An exposed β-strand beside a greasy helix asks two things of a binder: backbone hydrogen bonds in the right register, and side chains that cover nonpolar surface while accommodating the charges around it. That was the problem posed by this site on a DUF1659 domain-containing protein from Syntrophomonadaceae.

Target sequence: MAVTATSLATDLVLVMDNGIGASGQALSQNRTFRSIKVSATDDDVYALAQTLIGLQSKTNNFIQRRNTVELESE

Starting design, a 79-residue minibinder: DKELSEEELKKFKERFMTLMKMAEKLGEAGEAEEVEGEGEVYINFNKRSLIEMVVKELEEMGKKESAEIIKEMAKPYLQ

Predicted starting complex, target first:
């Protein structure tokens, strides 16, 4: 029996700095861009991330790719 | 405090146009609903949602004239 994986979705998550909270702690905000083609390369996704960061005022802390796959056994 | 300078606006427009091209290349067909939660912002990767995000960013920075310029420039992408 073989297990196969089918890519269902790709999202880009930008973890952005969100200022200082009431206690002086650093806050963050995730900005998740949904419905990117599952065939997009990491290079394409990273270039997209940098373009999006350049259009926002917040500082970016992390660039993350979230992939959802479906596993199936025959 | 102030609007984007002429040079800043030019660079912003160029980035916005690049984003529109990437939306065409990397976006899935169709529309998904936008959902916002506490500490999380979900944006569908399509031209309409991206345009709305960019305009909102400029407005929140107090750059209302620049936001209107982007809205006008973006109209062909919303057809």
């Amino acid at each position: 029996m073989a297990v196969t994986a089918t890519s269902l979705a790709t999202d880009l998550v930008l973890v952005m700095d969100n200022g200082i909270g009431a206690s002086g702690q650093a806050l963050s905000q995730n900005r998740t861009f949904r419905s990117i083609k599952v065939s997009a390369t990491d290079d394409d996704v990273y270039a997209l991330a940098q373009t999006l960061i350049g259009l926002q005022s917040k500082t970016n802390n992390f660039i993350q790719r979230r992939n959802t796959v479906e596993l199936e056994s025959e | 405090d102030k609007e984007l300078s002429e040079e800043e606006l030019k660079k912003f427009k160029e980035r916005f146009m690049t984003l529109m091209k990437m939306a065409e290349k990397l976006g899935e067909a169709g529309e998904a609903e936008e959902v916002e939660g506490e500490g999380e912002v979900y944006i569908n990767f399509n031209k309409r949602s991206l345009i709305e995000m960019v305009v909102k960013e400029l407005e929140e920075m107090g750059k209302k004239e620049s936001a209107e310029i982007i809205k006008e420039m973006a109209k062909p992408y919303l057809q």

The binder paired its strand with the target's Asn30 to Arg34 and laid its first helix across the target's Leu48, Thr51 and Leu55. All structures and binding outcomes here were computed, and none was measured. Each variant was made from, and compared with, the best design so far, called the incumbent. Edits always refer to binder residues.

## Variant 1: positions 25 and 41

Changing lysine 25 to threonine and valine 41 to isoleucine left predicted affinity about the same. In the first helix, Thr25 gave up the salt bridge to the target's Asp44, while on the strand Ile41 kept valine's contacts. The salt bridge may have been worth little, as exposed ones often are. Neither edit was kept.

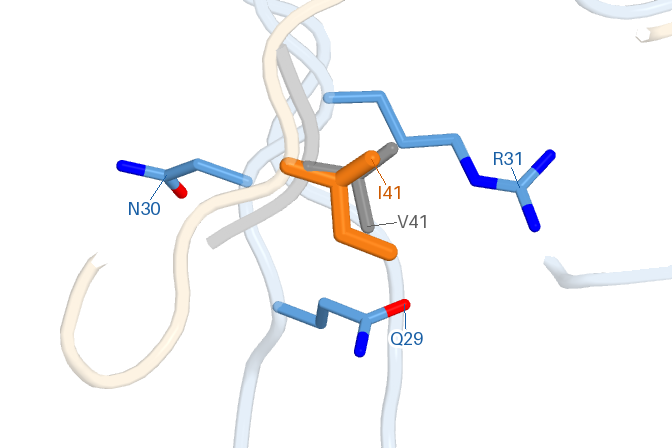
Valine 41 to isoleucine beside the target's Gln29, Asn30 and Arg31, with the old side chain gray, the new one orange and target residues blue. In every panel, a dashed line is a polar contact in that particular model; the text follows the consensus of the predictions, so the two can differ.

## Variant 2: positions 39 and 53

Glycine 39 to asparagine, with methionine 53 to phenylalanine, was predicted to stabilize the complex. Met53, in the second helix, had touched only the target's Phe33; the broader aromatic ring also reached Arg31 and Gln56. Asn39 kept the backbone pairing with the target's Asn30 and may have stiffened the loop before the strand. Either edit could have helped, and both entered the new incumbent.

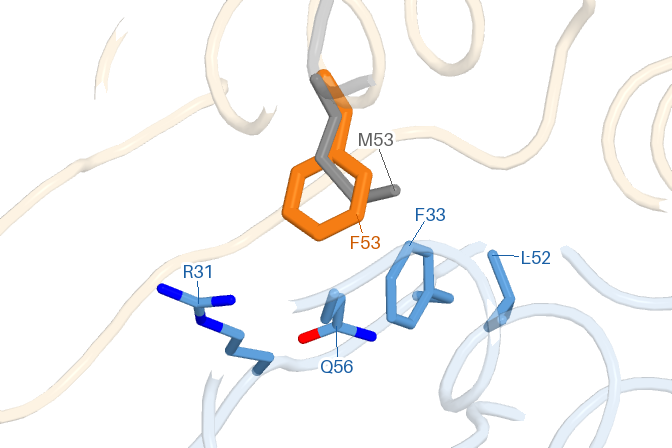
Methionine 53 to phenylalanine among the target's Arg31, Phe33, Leu52 and Gln56.

## Variant 3: positions 39 and 41

Predicted affinity fell with asparagine 39 to serine and valine 41 to threonine. Backbone pairing survived at both positions, but Thr41 traded valine's nonpolar contact with the target's Gln29 and Arg31 for a hydrogen bond to Gln29. That was probably a poor exchange, and a new salt bridge from the binder's Glu40 to the target's Arg66 did not rescue the variant.

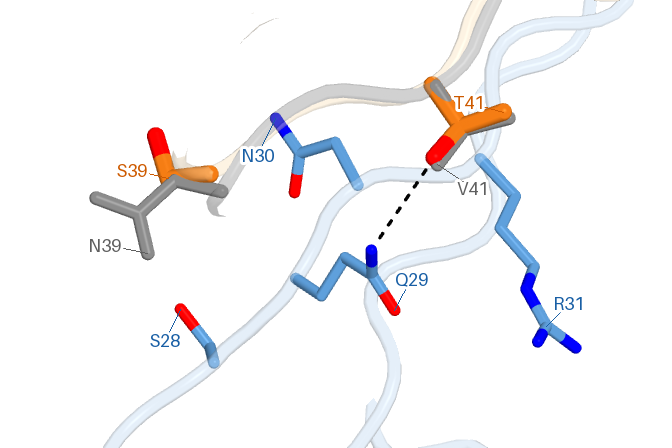
Valine 41 to threonine and asparagine 39 to serine, along the target's Ser28 to Arg31.

## Variant 4: positions 27 and 54

Glycine 27 to glutamine and valine 54 to tryptophan produced a large predicted loss. Loop position 27 still only grazed the target, and Trp54, in the second helix, still met the target's Leu55. However, the binder's Phe12, Thr18 and Leu19 lost contacts with the target's Leu55, Thr51 and Leu52, respectively. The bulky indole may have wedged the first helix away.

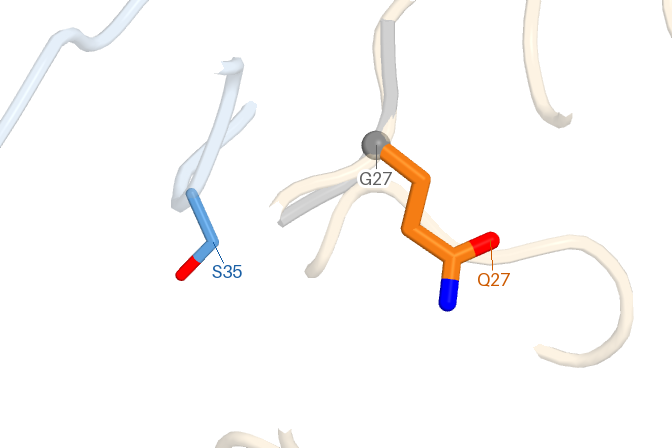
Glycine 27 to glutamine near the target's Ser35.

## Variant 5: positions 32 and 40

With alanine 32 to serine and glutamate 40 to leucine, the design was expected to be a weaker binder. Loop residue Ala32 had rested against the target's Arg34, which serine only brushed. Leu40 removed a charge from the strand and found almost nothing to bury itself against. Both could have cost something, although the binder's Glu34 gained a salt bridge to the target's Arg34.

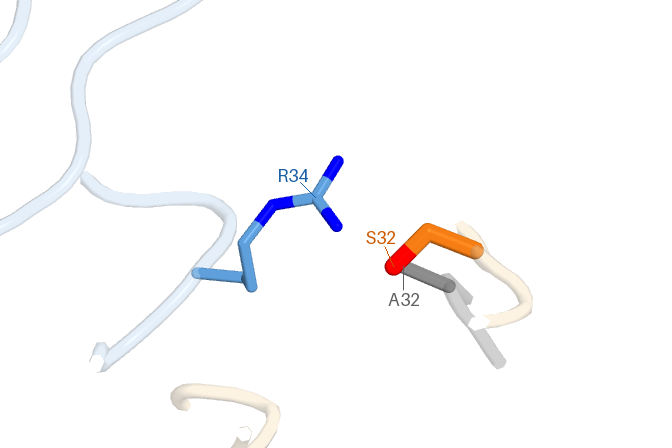
Alanine 32 to serine next to the target's Arg34.

## Variant 6: positions 45 and 50

Phenylalanine 45 to leucine and leucine 50 to alanine made no clear predicted difference. Just past the strand, Leu45 covered the target's Ile36 and Leu48 as the ring had done. Ala50, in the second helix, lost touch with the target's Phe33, perhaps tolerably because the binder's Ile43 and Phe53 still covered it. The incumbent stayed.

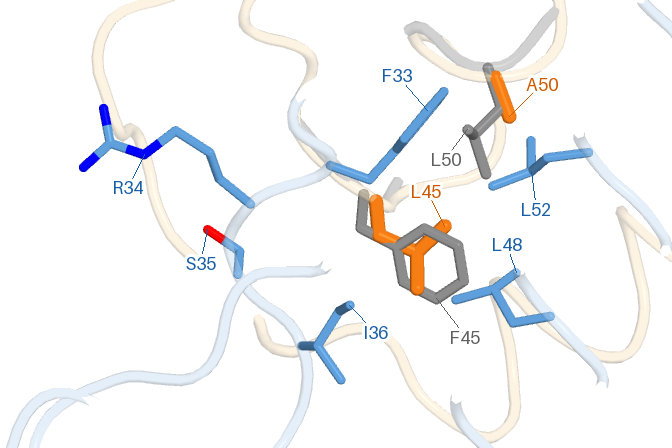
Phenylalanine 45 to leucine and leucine 50 to alanine, with the target's Phe33, Ile36, Leu48 and nearby residues.

## Variant 7: positions 19 and 26

Leucine 19 to methionine and leucine 26 to methionine, both in the first helix, held predicted affinity roughly level. Met19 preserved contact with the target's Leu52 and Leu55, and Met26 added the target's Ile36 and Val45 to its neighbors. Methionine's flexibility may have offset its extra reach. The leucines were retained.

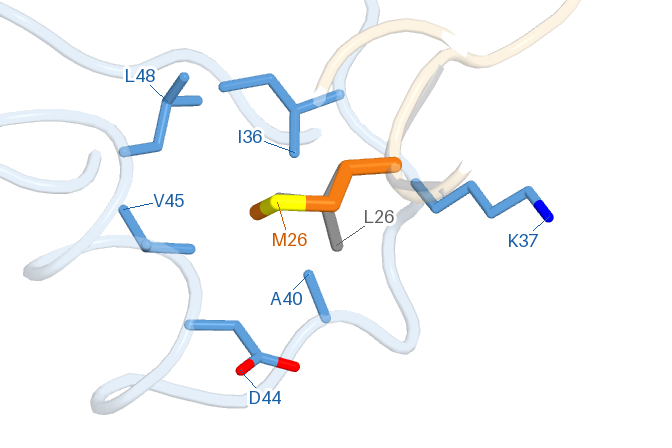
Leucine 26 to methionine among the target's Ile36, Asp44, Val45 and Leu48.

## Variant 8: positions 26 and 40

Leucine 26 to histidine plus glutamate 40 to serine was predicted to destabilize the complex. His26 touched the target's Ala40 but left Leu48, and the binder's Lys25 lost its salt bridge. A polar ring probably suited this greasy spot less than leucine or methionine. Ser40 made only glancing contact, like glutamate, but lacked its charge.

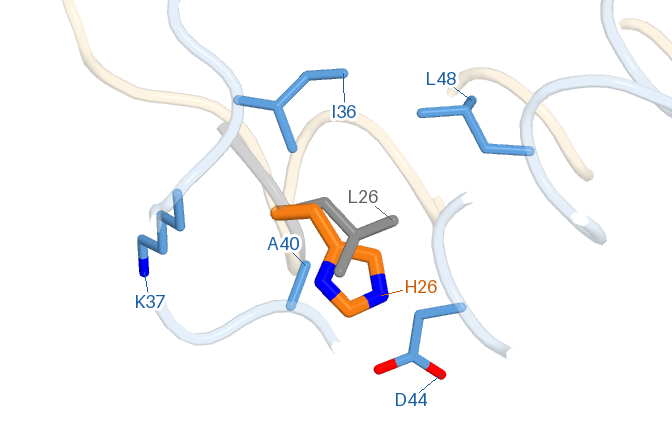
Leucine 26 to histidine near the target's Ala40, Asp44 and Leu48.

## Variant 9: positions 27 and 42

Glycine 27 to serine and tyrosine 42 to glutamate brought a predicted gain. On the strand, Tyr42 had lain against the target's Thr32 and Arg34; glutamate gave up Thr32 but formed a salt bridge with Arg34, a plausible source of the improvement. Ser27 remained peripheral. Elsewhere, the binder's Gly37 and Glu38 gained backbone hydrogen bonds to the target's Gln29 and Asn18, respectively. This variant became the incumbent.

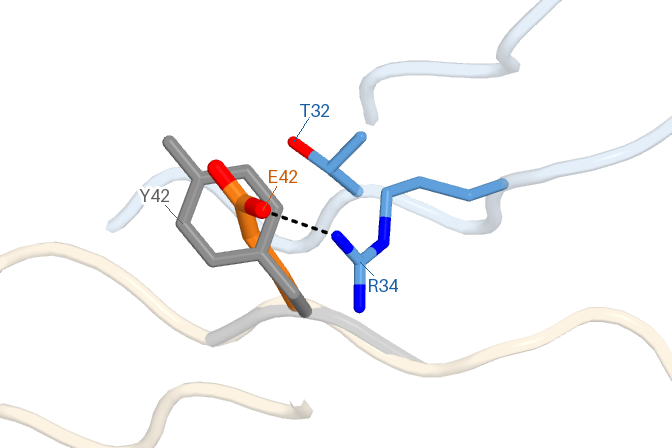
Tyrosine 42 to glutamate, facing the target's Thr32 and Arg34.

## Variant 10: positions 39 and 43

Asparagine 39 to glycine and isoleucine 43 to valine lowered predicted affinity. Val43 preserved the strand pairing and the contact with the target's Phe33. Gly39, however, let go of the target's Asn30, and the binder's Gly37 and Glu38 lost their hydrogen bonds to Gln29 and Asn18 on the target. Glycine may have made this loop too mobile.

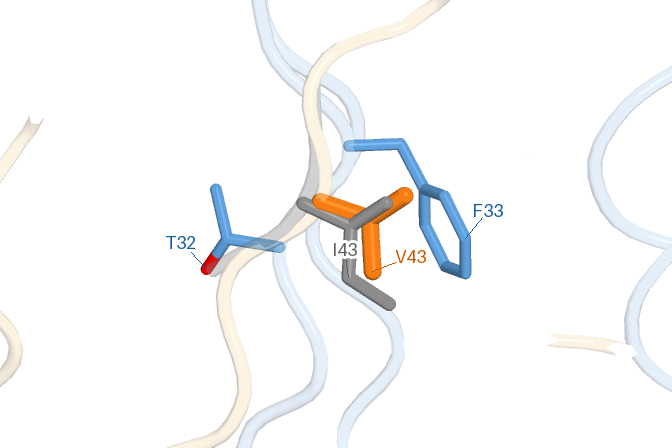
Isoleucine 43 to valine by the target's Thr32 and Phe33.

## Variant 11: positions 39 and 40

Asparagine 39 to glycine, now with glutamate 40 to asparagine, gave a predicted loss. Gly39 swapped its pairing with the target's Asn30 for a bond to Gln29, while Asn40 bonded to the Asn30 backbone. The hydrogen bonds from the binder's Gly37 and Glu38 vanished again, and the replacements apparently did not compensate.

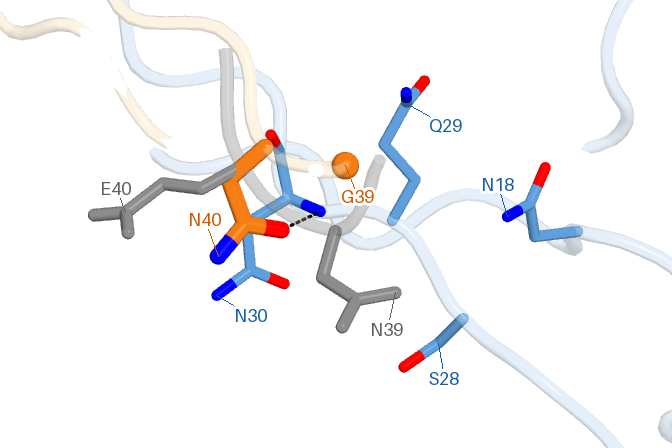
Glutamate 40 to asparagine and asparagine 39 to glycine, near the target's Asn18, Gln29 and Asn30.

## Variant 12: positions 43 and 66

Predicted affinity was essentially unmoved by isoleucine 43 to valine and serine 66 to asparagine. Val43 again reproduced isoleucine's contacts, and position 66, in the third helix, stayed clear of the target. Valine therefore looked tolerable, which pointed toward Gly39 as the trouble in variant 10. Neither edit was adopted.

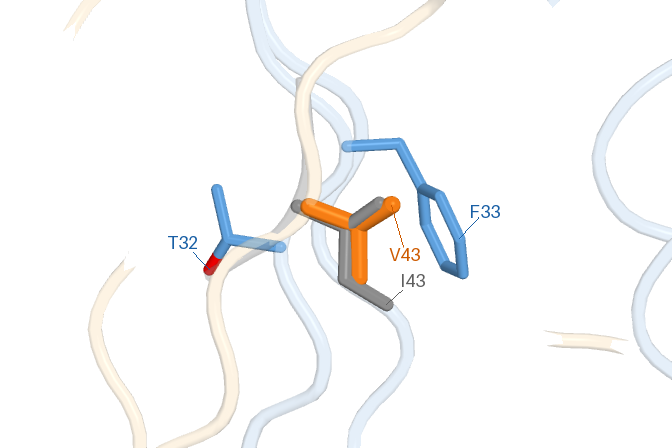
Isoleucine 43 to valine opposite the target's Thr32 and Phe33.

## Variant 13: positions 25 and 40

Lysine 25 to arginine with glutamate 40 to asparagine was expected to make a weaker binder. Arg25 maintained the salt bridge to the target's Asp44, and Asn40 bonded to the target's Asn30. Yet the binder's Leu26 slipped off the target's Leu48, and its Val41 off Gln29 and Arg31. The lost packing may have outweighed the added polar contact.

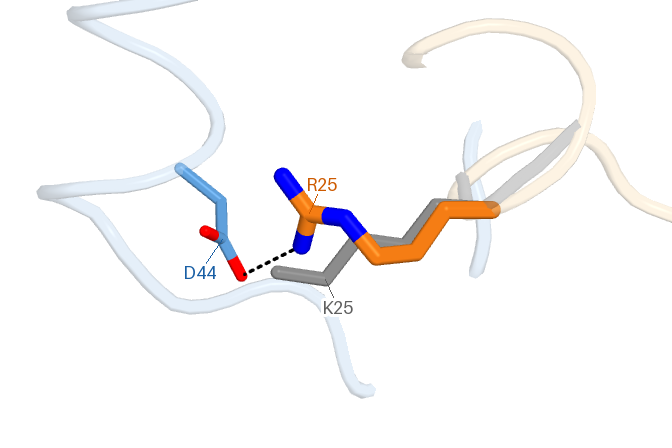
Lysine 25 to arginine beside the target's Asp44.

## Variant 14: positions 40 and 43

Combining glutamate 40 to asparagine with isoleucine 43 to valine reduced predicted affinity. Val43 held its contacts and Asn40 again reached the target's Asn30, but the loop bonds from the binder's Gly37 and Glu38 disappeared. Since valine had been tolerated in variant 12, replacing Glu40 was the likelier cause.

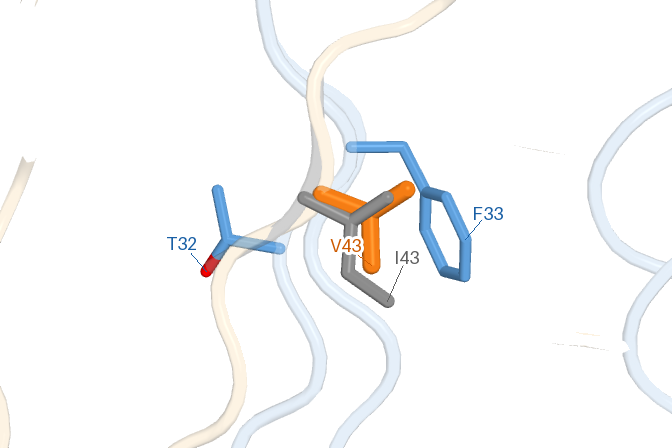
Isoleucine 43 to valine, with the target's Thr32 and Phe33.

## Variant 15: positions 33 and 43

Glutamate 33 to lysine, alongside isoleucine 43 to valine, was predicted to destabilize the complex. Loop residue Glu33 had just brushed the target's Arg34, whereas lysine made no lasting contact, and the binder's Gly37 lost its hydrogen bond. With Val43 behaving as before, the charge reversal near an arginine was the more plausible explanation.

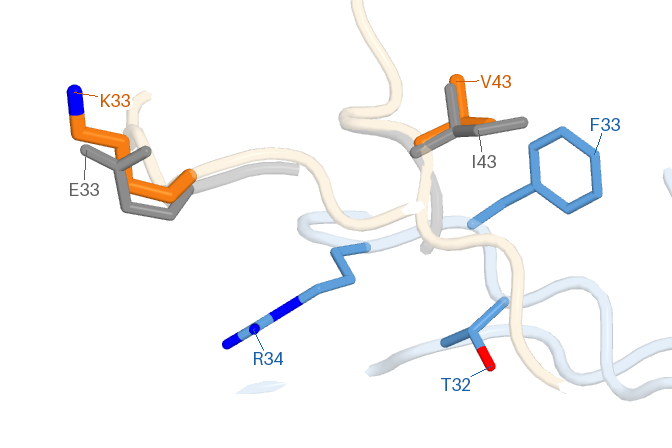
Isoleucine 43 to valine and glutamate 33 to lysine, along the target's Thr32, Phe33 and Arg34.

## Variant 16: positions 33 and 42

Predicted affinity fell sharply with glutamate 33 to leucine and glutamate 42 to arginine. Arg42 replaced the salt bridge with a positive charge close to the target's Arg34, a likely source of repulsion. Leu33 settled on the target's Leu8, Ala9 and Thr68 instead of near Arg34, and the bonds from the binder's Gly37 and Glu38 broke, suggesting a rearrangement.

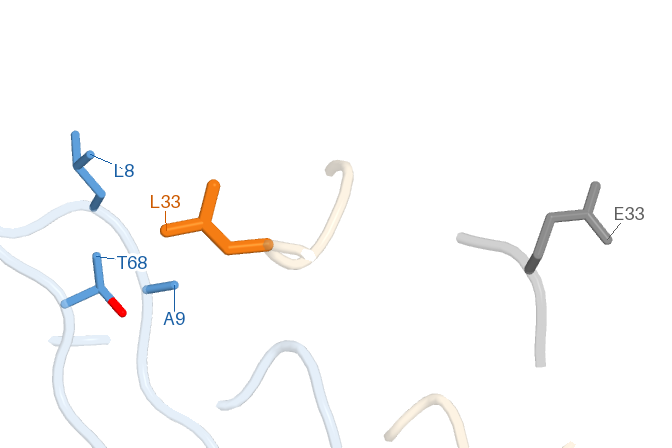
Glutamate 33 to leucine by the target's Leu8, Ala9 and Thr68, with the old binder laid onto the new pose.

## Variant 17: positions 38 and 43

A large predicted loss followed glutamate 38 to alanine and isoleucine 43 to threonine. Ala38 lost the loop's backbone bonds to the target's Asn18 and Gln29. Thr43 kept its contacts but brought a hydroxyl up against the target's Phe33. Valine, similar in shape, had been tolerated there, so polarity may have added to the cost of a loosened loop.

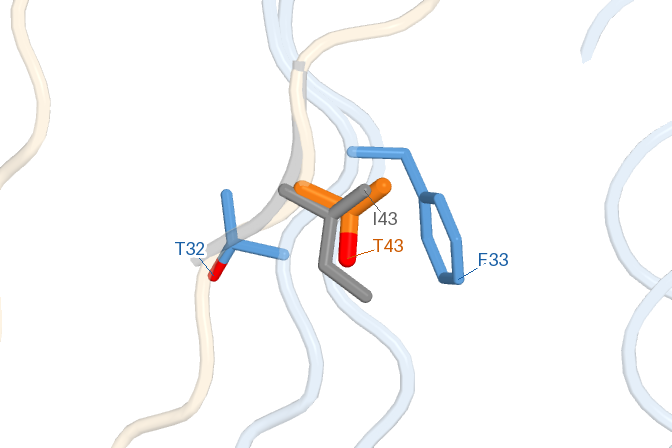
Isoleucine 43 to threonine against the target's Thr32 and Phe33.

## Variant 18: positions 34 and 53

Glutamate 34 to isoleucine and phenylalanine 53 to methionine yielded a design expected to bind more weakly. Met53 retained the target's Phe33 but surrendered Arg31 and Gln56, consistent with the ring having helped in variant 2. Loop position 34 had no stable target contact either way, though the bonds from nearby Gly37 and Glu38 were lost.

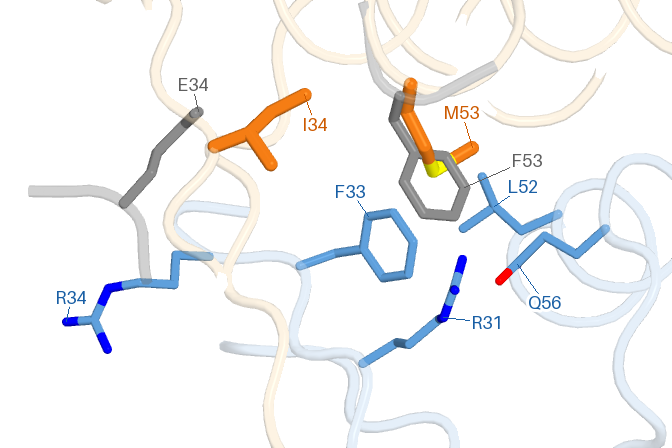
Phenylalanine 53 to methionine and glutamate 34 to isoleucine, with the target's Arg31, Phe33, Arg34 and Gln56.

## Variant 19: positions 37 and 40

Glycine 37 to methionine and glutamate 40 to lysine were predicted to destabilize the complex severely. Met37 lost the backbone bond to the target's Gln29, and the binder's Glu38 came away too; the loop may have needed a conformation that favors glycine. Lys40 scarcely met the target but put a positive charge opposite an arginine-bearing strand.

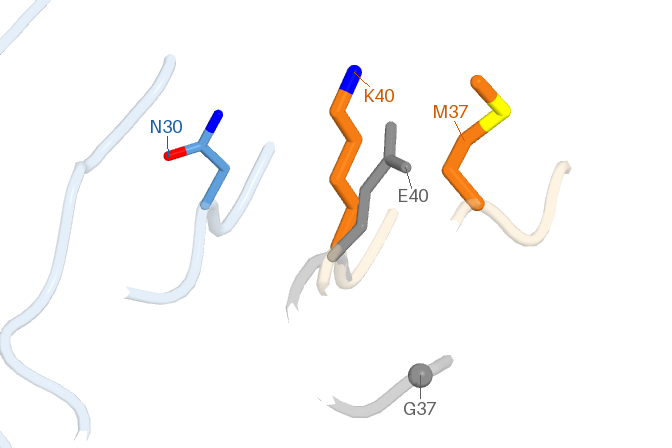
Glutamate 40 to lysine and glycine 37 to methionine, near the target's Asn30.

## What this target wants

The best design was variant 9, carrying Ser27, Asn39, Glu42 and Phe53. It was predicted to bind better than the start, with a confidently modelled interface.

Final design: DKELSEEELKKFKERFMTLMKMAEKLSEAGEAEEVEGENEVEINFNKRSLIEFVVKELEEMGKKESAEIIKEMAKPYLQ

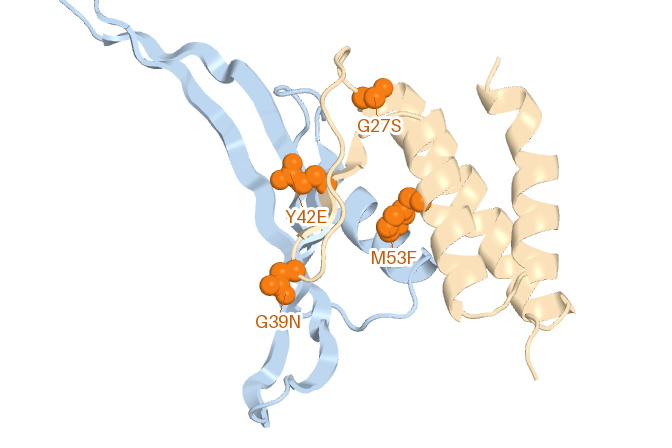
The final complex, with the target pale blue, the binder pale orange and side chains that differ from the start as orange spheres.

The predictions favored backbone pairing through binder positions 39, 41, 43 and 45, backed by nonpolar side chains: valine or isoleucine at 41 and 43, and phenylalanine or leucine at 45. They favored phenylalanine at 53, spanning the target's Arg31, Phe33 and Gln56, and leucine or methionine at 19 and 26, against the target's helix. The binder's Lys25 and Leu50 seemed more dispensable.

Opposite the target's arginines, the predictions preferred acidic residues, especially Glu42 facing Arg34. Every variant that replaced the binder's Glu33 or Glu40 fared worse despite their slight direct contact. The loop from Gly37 to Asn39 seemed best left as the final design had it.

Because edits came in pairs, these assignments remain inferences. The predictions argued against positive charge at binder positions 33, 40 and 42, polar side chains at 26, 41 and 43, and tryptophan's bulk at 54.